# A nanobody interface with a SnoaL-like protein

The target was a SnoaL-like domain-containing protein from Actinomycetes.

Target sequence: MDEKSVTELVGRYIAIWNESDDRARRALLDDVFTPGATYVDPNTAAEGAPAIDRYIAAAQRNFGGMSFTFGEVLTHHDAVHFAWQVGPAGGAPVVGGFDVAWLDGGRIARLYGFFTGC

Starting nanobody, numbered sequentially along the chain: DVQLVESGGGLVQPGGSLRLSCVASGFIFGMYLMGWVRQAPGKGLEWVSDILVNGNANYADSVKGRFAISRDNAKNTLYLQMNRLKPEDTAVYYCARHSKMFSGDGSRGNLIAGQGTQVTVSS

A model of the two together, with the target as the first chain:
Amino acid sequence: MDEKSVTELVGRYIAIWNESDDRARRALLDDVFTPGATYVDPNTAAEGAPAIDRYIAAAQRNFGGMSFTFGEVLTHHDAVHFAWQVGPAGGAPVVGGFDVAWLDGGRIARLYGFFTGC
Amino acid sequence: DVQLVESGGGLVQPGGSLRLSCVASGFIFGMYLMGWVRQAPGKGLEWVSDILVNGNANYADSVKGRFAISRDNAKNTLYLQMNRLKPEDTAVYYCARHSKMFSGDGSRGNLIAGQGTQVTVSS
Repeated sequence: MDEKSVTELVGRYIAIWNESDDRARRALLDDVFTPGATYVDPNTAAEGAPAIDRYIAAAQRNFGGMSFTFGEVLTHHDAVHFAWQVGPAGGAPVVGGFDVAWLDGGRIARLYGFFTGC
Repeated sequence: DVQLVESGGGLVQPGGSLRLSCVASGFIFGMYLMGWVRQAPGKGLEWVSDILVNGNANYADSVKGRFAISRDNAKNTLYLQMNRLKPEDTAVYYCARHSKMFSGDGSRGNLIAGQGTQVTVSS
């Protein structure tokens, strides 16, 4: 994928975290991830769309009313790296991190999240 | 190293108020459910309150309406405003971090607590 297309995919991935409607969130998730995708961060290791969706829903209870944003996207071959933050709209971030992902057919097959302080 | 340092305890008359503070370090504060537990003389630990990073809070029935939990995520600080204090509120108050960041089933996991701050409500 070219850099613009990867950046758009990362944007749709971040939109999952900002989507509070369960049906809309799951539809975004199914568009962005491969059916057998894995998601790993310090708090979970999830396989498949239902597990990833449940985890994101749990995170939204913690971060409800806040916004996820992303920064610079770096990509080569099927590898992607991007920074992200979450916090109140217009306010200081409360959590930040970066993700490394592997793509398959224009979707995320594997995603590894790393948390950093703000 | 996870550190939780409580302050703001003291001696107060019934009906009075105190504000407890807890400064946290050694972990990403915004990823954790934070709370207060207390231990009265000769008693076990009693859950008092907890708060999500977004400010959503829960309270034990014994303190609901009198206590207000809050957090300042930019300062890694947890607070407990205690109003209309009663002799029954006399305890060591501990700042607590849950061992899980969050979970899909609502579980909180085990607690990691600080050294505590003494609150004494006596006439």

Every structure and binding outcome here came from prediction, and none was measured.

## The CDR loops along the target's helix

The first candidate carried two binder edits, G30Q in CDR1 and F102S in CDR3. G30 had grazed target F63, V94 and V95, while F102 lay against Y55, A59 and F63 on a target helix. With both introduced, what we saw was looser predicted binding, and the starting design remained the incumbent. No reliable pose emerged. Taking an aromatic ring off a hydrophobic patch was a plausible cost, but the two edits could not be separated.

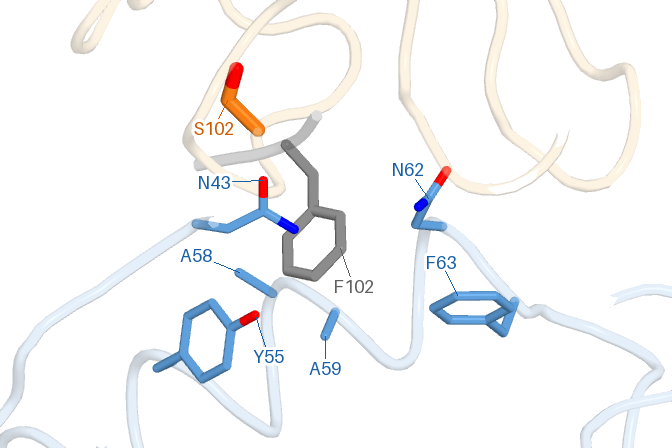
Binder edit F102S, with the old side chain in gray, the new one in orange, and target N43, Y55, A58, A59, N62 and F63 in blue. Throughout, dashed lines are the polar contacts of just the one model drawn; only those that persist from model to model count as bonds in the text.

F102Y kept the ring that met target Y55, A59 and F63 and added a hydroxyl. With this edit made, binding was predicted to be poorer. The binder could not be placed with confidence, which suggested that the patch had little room for a polar group at the ring's tip.

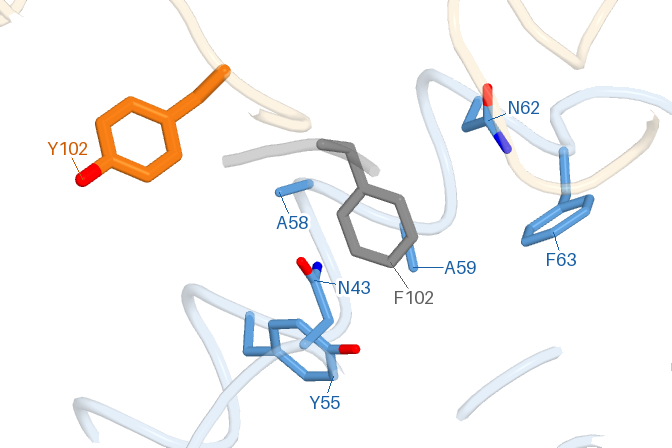
F102Y laid onto the earlier design's pose, near target Y55, A59 and F63.

In CDR2, L52P replaced a leucine that rested on target N62. The modelled grip tightened, and this candidate became the incumbent. Proline kept that contact, and the backbones of binder M31 and V53 gained hydrogen bonds to target N62, although binder I28 left target T116 and binder V53 left target V94. Proline restricts the main chain, and may have held the loop in a shape suited to those bonds.

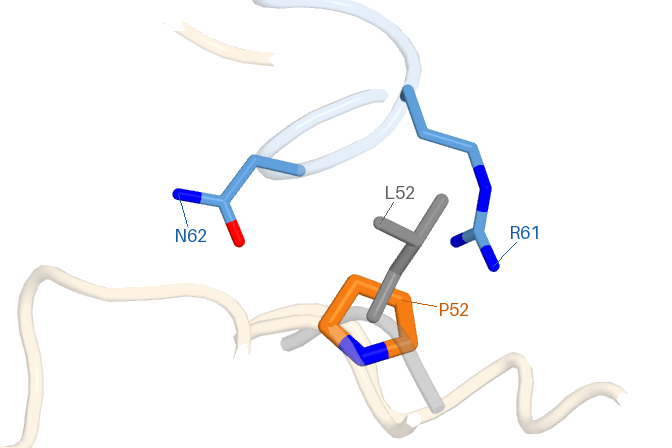
L52P beside target R61 and N62.

On that background, G30A added a methyl group where the binder only brushed target V95. When it was introduced, the predicted complex was far weaker, and the edit was dropped. There was no dependable pose to inspect. Glycine allows backbone angles that alanine disfavors, but its slight contact did not explain so large a loss.

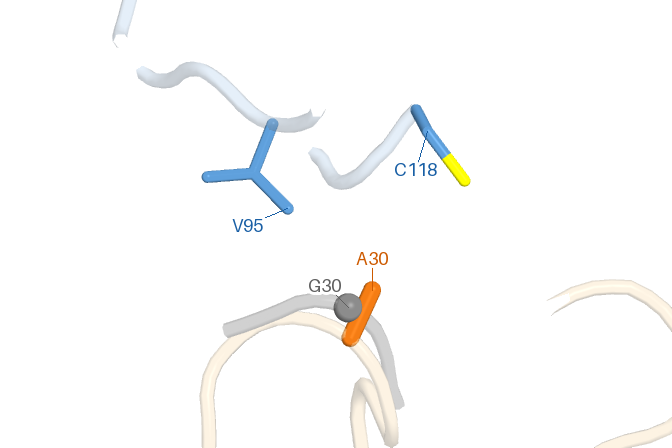
G30A near target V95 and C118.

V53A trimmed a CDR2 valine that touched target N62, F63 and M66 and hydrogen-bonded to N62 through its backbone. Adding it was expected to make binding much tighter, so it joined L52P in the incumbent. Alanine gave up the packing but kept a backbone bond to target N62. Binder G30 replaced M31 as another backbone partner of that asparagine, and binder I28 reached target V95 and G117. The smaller side chain probably let both loops settle more comfortably.

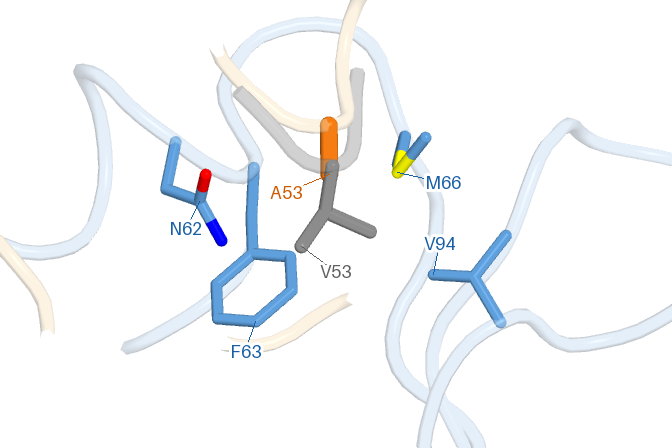
V53A among target N62, F63, M66 and V94.

## CDR1, the target's strands and the end of its helix

I28N put an amide in place of the CDR1 isoleucine lying across target strand residues V95, F115 and G117. What we saw in the prediction was far looser binding. No convincing arrangement of the chains remained. Asparagine is close to isoleucine in size, so the likely trouble was polarity: burying an amide on this greasy surface would cost it its water.

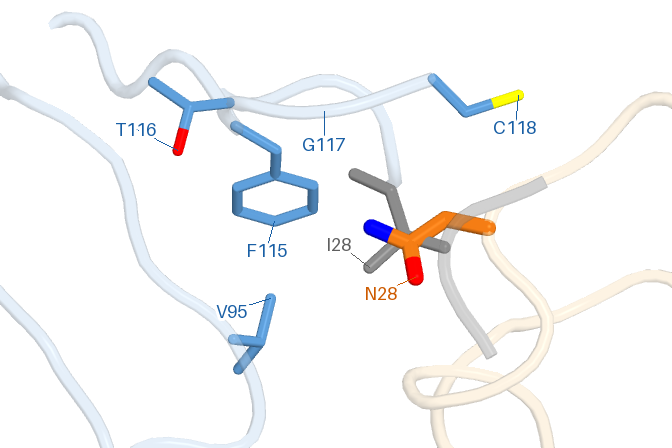
I28N near target V95, F115, T116 and G117.

The next candidate combined N54S with F102Y. Binder N54 had hydrogen-bonded to the backbone of target R61, N62 and G64 while nestling against N62, F63 and M66; binder F102 covered target Y55, A59, N62 and F63. With both edits made, predicted binding was much poorer, and the pose was uncertain. Serine may have been too short to reach the backbone at the helix end, but tyrosine had already hurt by itself, leaving serine's share unknown.

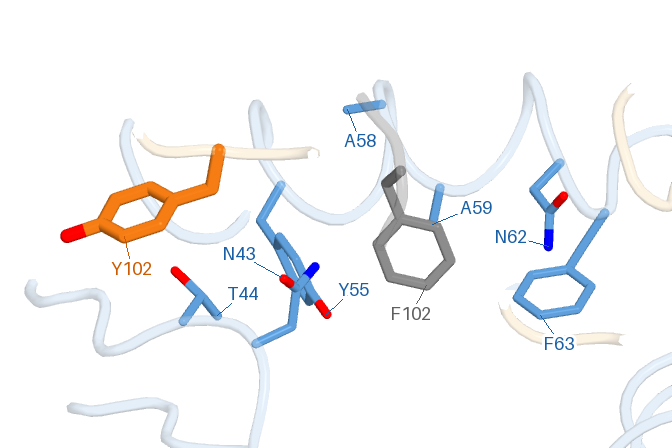
F102Y, with the variant laid onto the earlier design's pose, beside target Y55, A59, N62 and F63.

M31V and N54A came together, shortening the binder methionine that touched target F63, V95 and F115 and removing the amide at the end of the target's helix. The computed grip loosened sharply, and no trustworthy pose was found. Valine lacks methionine's reach and alanine's side chain cannot hydrogen-bond, so either edit could have been responsible.

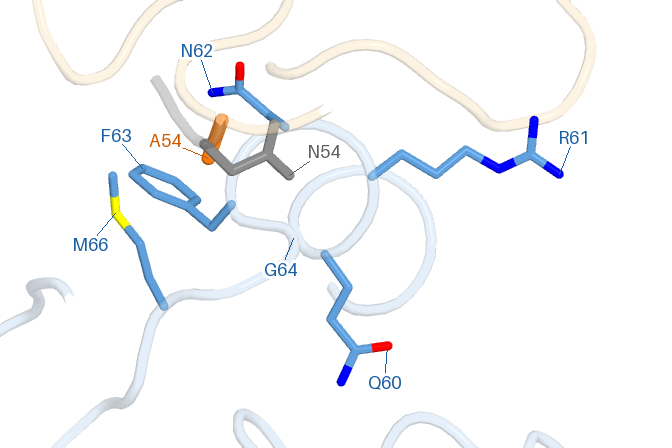
N54A near target R61, N62, F63, G64 and M66.

Y32Q exchanged a CDR1 tyrosine that only skimmed target N62. When it was introduced, the modelled complex was much weaker. Glutamine made a hydrogen bond to target N43, but the whole pose shifted. Binder M31 gained target W84 and a backbone bond to N62, and binder A53 met target F63. Meanwhile, binder I28, G30 and N73 lost their respective links to target V95, N62 and V94. The tyrosine may have supported the loops' arrangement despite having little contact of its own.

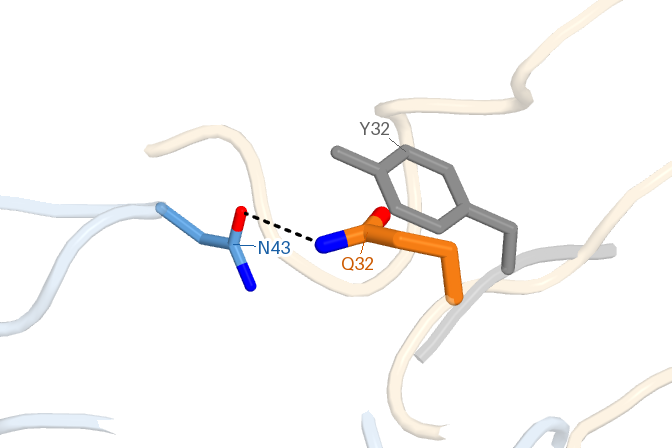
Y32Q beside target N43.

## Around target R61 and V95

The incumbent still carried only L52P and V53A when D105P replaced a CDR3 aspartate in glancing contact with target R61. Adding it made essentially no difference to predicted binding, and it was not kept. Proline touched that arginine just as lightly, suggesting that the aspartate had supplied no important salt bridge.

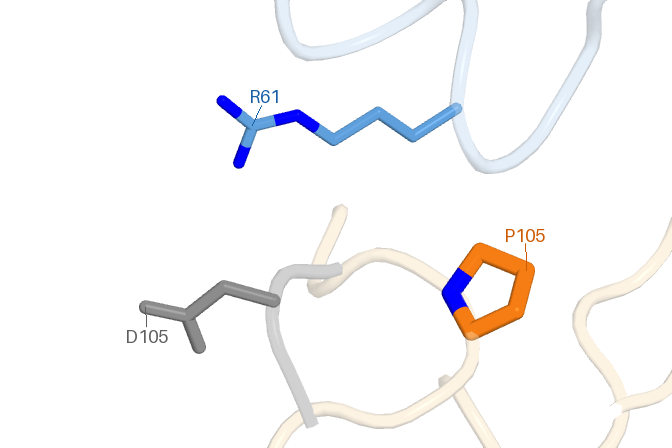
D105P near target R61, with the old binder laid onto the new pose.

M31L offered a different hydrophobic side chain where the binder met target F63, V95 and F115. What we saw was steady binding in the prediction, and the incumbent kept methionine. Leucine held target V95 and F115 but lost F63, so covering the two strand residues appeared to be enough here.

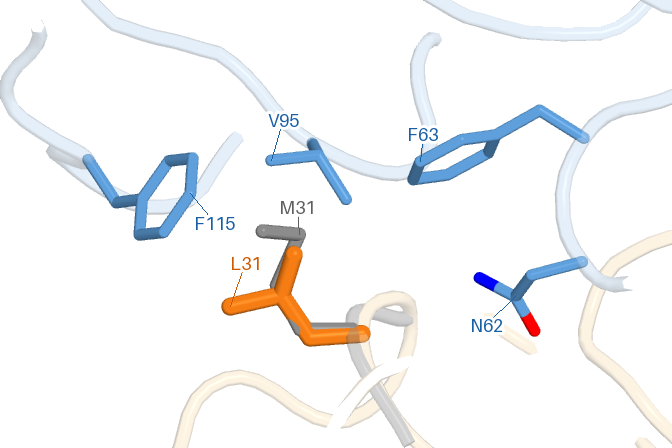
M31L among target N62, F63, V95 and F115.

G30A was then paired with D105P. The binder glycine had a backbone bond to target N62, and the aspartate lay at the fringe of target R61. With both made, binding was expected to be comparable, and the incumbent stood. Alanine kept the bond and touched target V94, proline had no lasting contact, and binder F102 gained target A58 and a backbone bond to R61. Alanine was thus tolerated where it had earlier been costly, perhaps because of V53A, D105P or both.

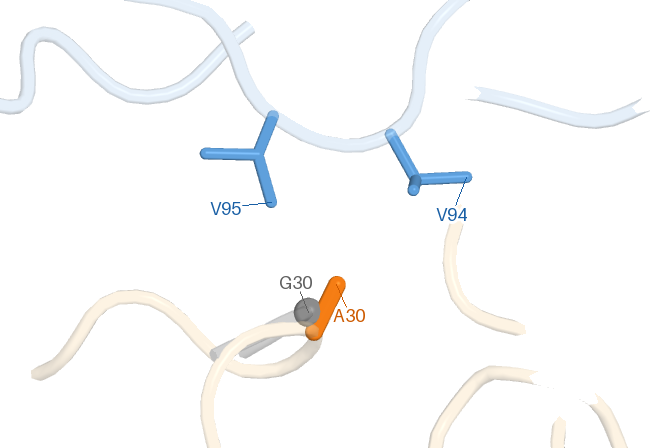
G30A beside target V94 and V95.

## CDR3 and CDR2 at target R61 and N62

F102P removed the binder ring spanning target Y55, A59, N62 and F63. The predicted grip loosened greatly. Proline touched only target R61, while binder I28 lost target V95 and binder M101 lost target N43. Together with the serine and tyrosine candidates, this suggested that the helix face needed a large, wholly nonpolar ring.

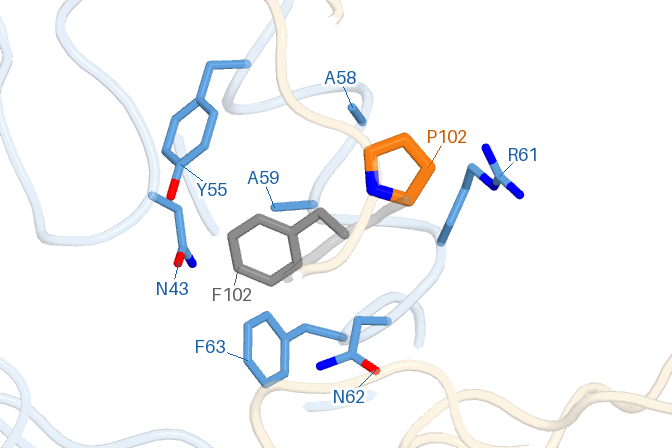
F102P near target Y55, A59, R61, N62 and F63.

P52K replaced the binder proline resting on target N62, and G106L changed a CDR3 glycine with no persistent target contact. When they were introduced, the computed complex was far weaker. Lysine lay against target R61 and N62, while leucine found no regular partner. Lost rigidity in CDR2, a positive charge beside the arginine, or lost flexibility in CDR3 could each have contributed.

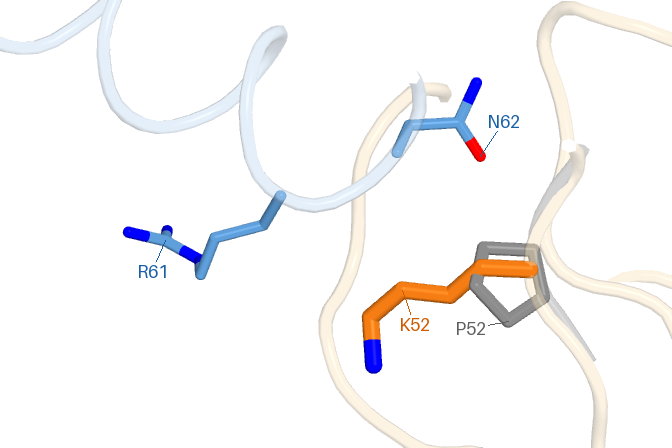
P52K beside target R61 and N62.

G104R and D105H changed adjacent CDR3 residues that each just reached target R61. Adding them was predicted to make binding tighter, and both entered the incumbent. The new arginine lay against target R61 despite their like charges, and histidine made no stable contact. Binder F102 gained target A58 and a backbone bond to R61. Arginines can stack, which may have helped, but neither edit was isolated. The same F102 contacts had also appeared earlier without a benefit, so they did not fully explain the gain.

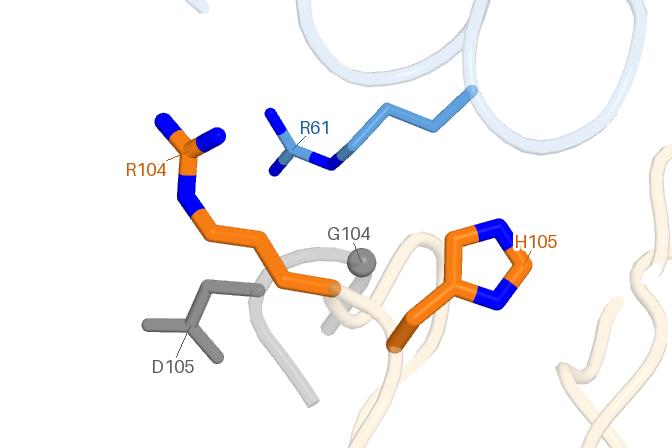
G104R and D105H near target R61.

G30L and P52T altered two binder partners of target N62, the glycine bonded to it through the backbone and the proline leaning on it. What we saw was much looser modelled binding, without a well-defined pose. Leucine might have crowded the nearby target strand, or threonine might have relaxed CDR2; the pair did not distinguish these.

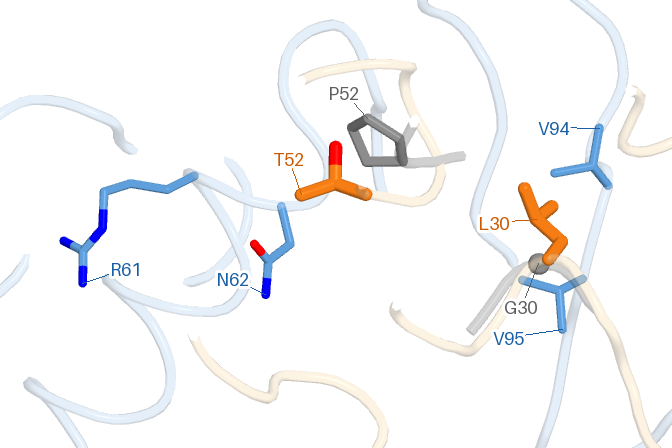
G30L and P52T with target R61, N62, V94 and V95.

A53F put a large ring on the CDR2 residue whose backbone bonded to target N62. With this edit made, binding was predicted to be far poorer, and the binder had no credible placement. Since alanine had also outperformed valine, crowding was the likely cause.

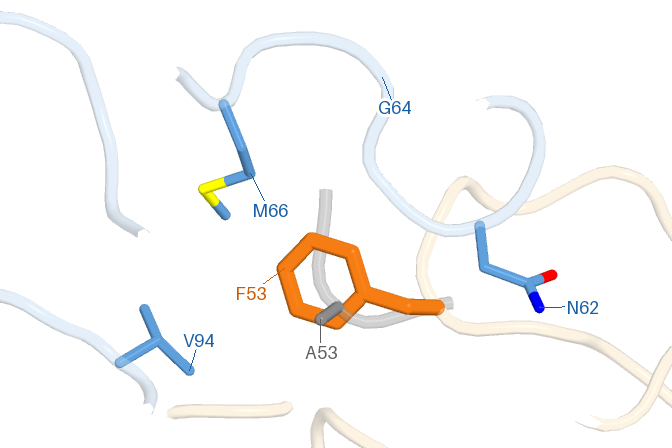
A53F near target N62, G64, M66 and V94.

## What the target's surface asks of a binder

The best design carried L52P, V53A, G104R and D105H. It had a confidently modelled interface and was predicted to bind far better than the start.

Final sequence: DVQLVESGGGLVQPGGSLRLSCVASGFIFGMYLMGWVRQAPGKGLEWVSDIPANGNANYADSVKGRFAISRDNAKNTLYLQMNRLKPEDTAVYYCARHSKMFSRHGSRGNLIAGQGTQVTVSS

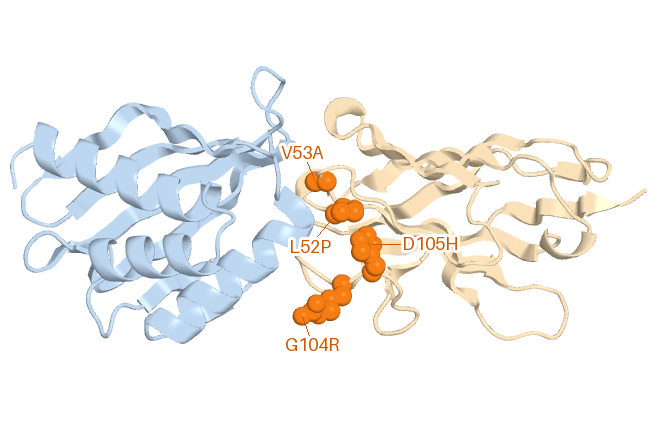
The whole final complex, with the target in pale blue, the binder in pale orange and the side chains that differ from the start as orange spheres.

The predictions favored two hydrophobic anchors. One was binder F102 on the target helix at Y55, A58, A59 and F63, where even tyrosine fared worse. The other was binder I28 with methionine or leucine at 31, covering target V95 and F115. Binder N73 on target V94 and binder M101 on target N43 and F115 added contacts, but were never varied.

Around target N62, the predictions favored close backbone hydrogen bonding, with proline at binder position 52, alanine at 53 and glycine at 30, where alanine was tolerated in only one setting. Binder N54 bonded to the target backbone at the helix end and looked worth keeping, though it was only changed alongside other edits. Near target R61, binder R104 and H105 were favored as a pair.

The changes to avoid in the binder, by these predictions, were polarity at 28 or 102, loss of the aromatic ring at 102, and bulk at 53. They also favored keeping Y32, even though it scarcely touched the target.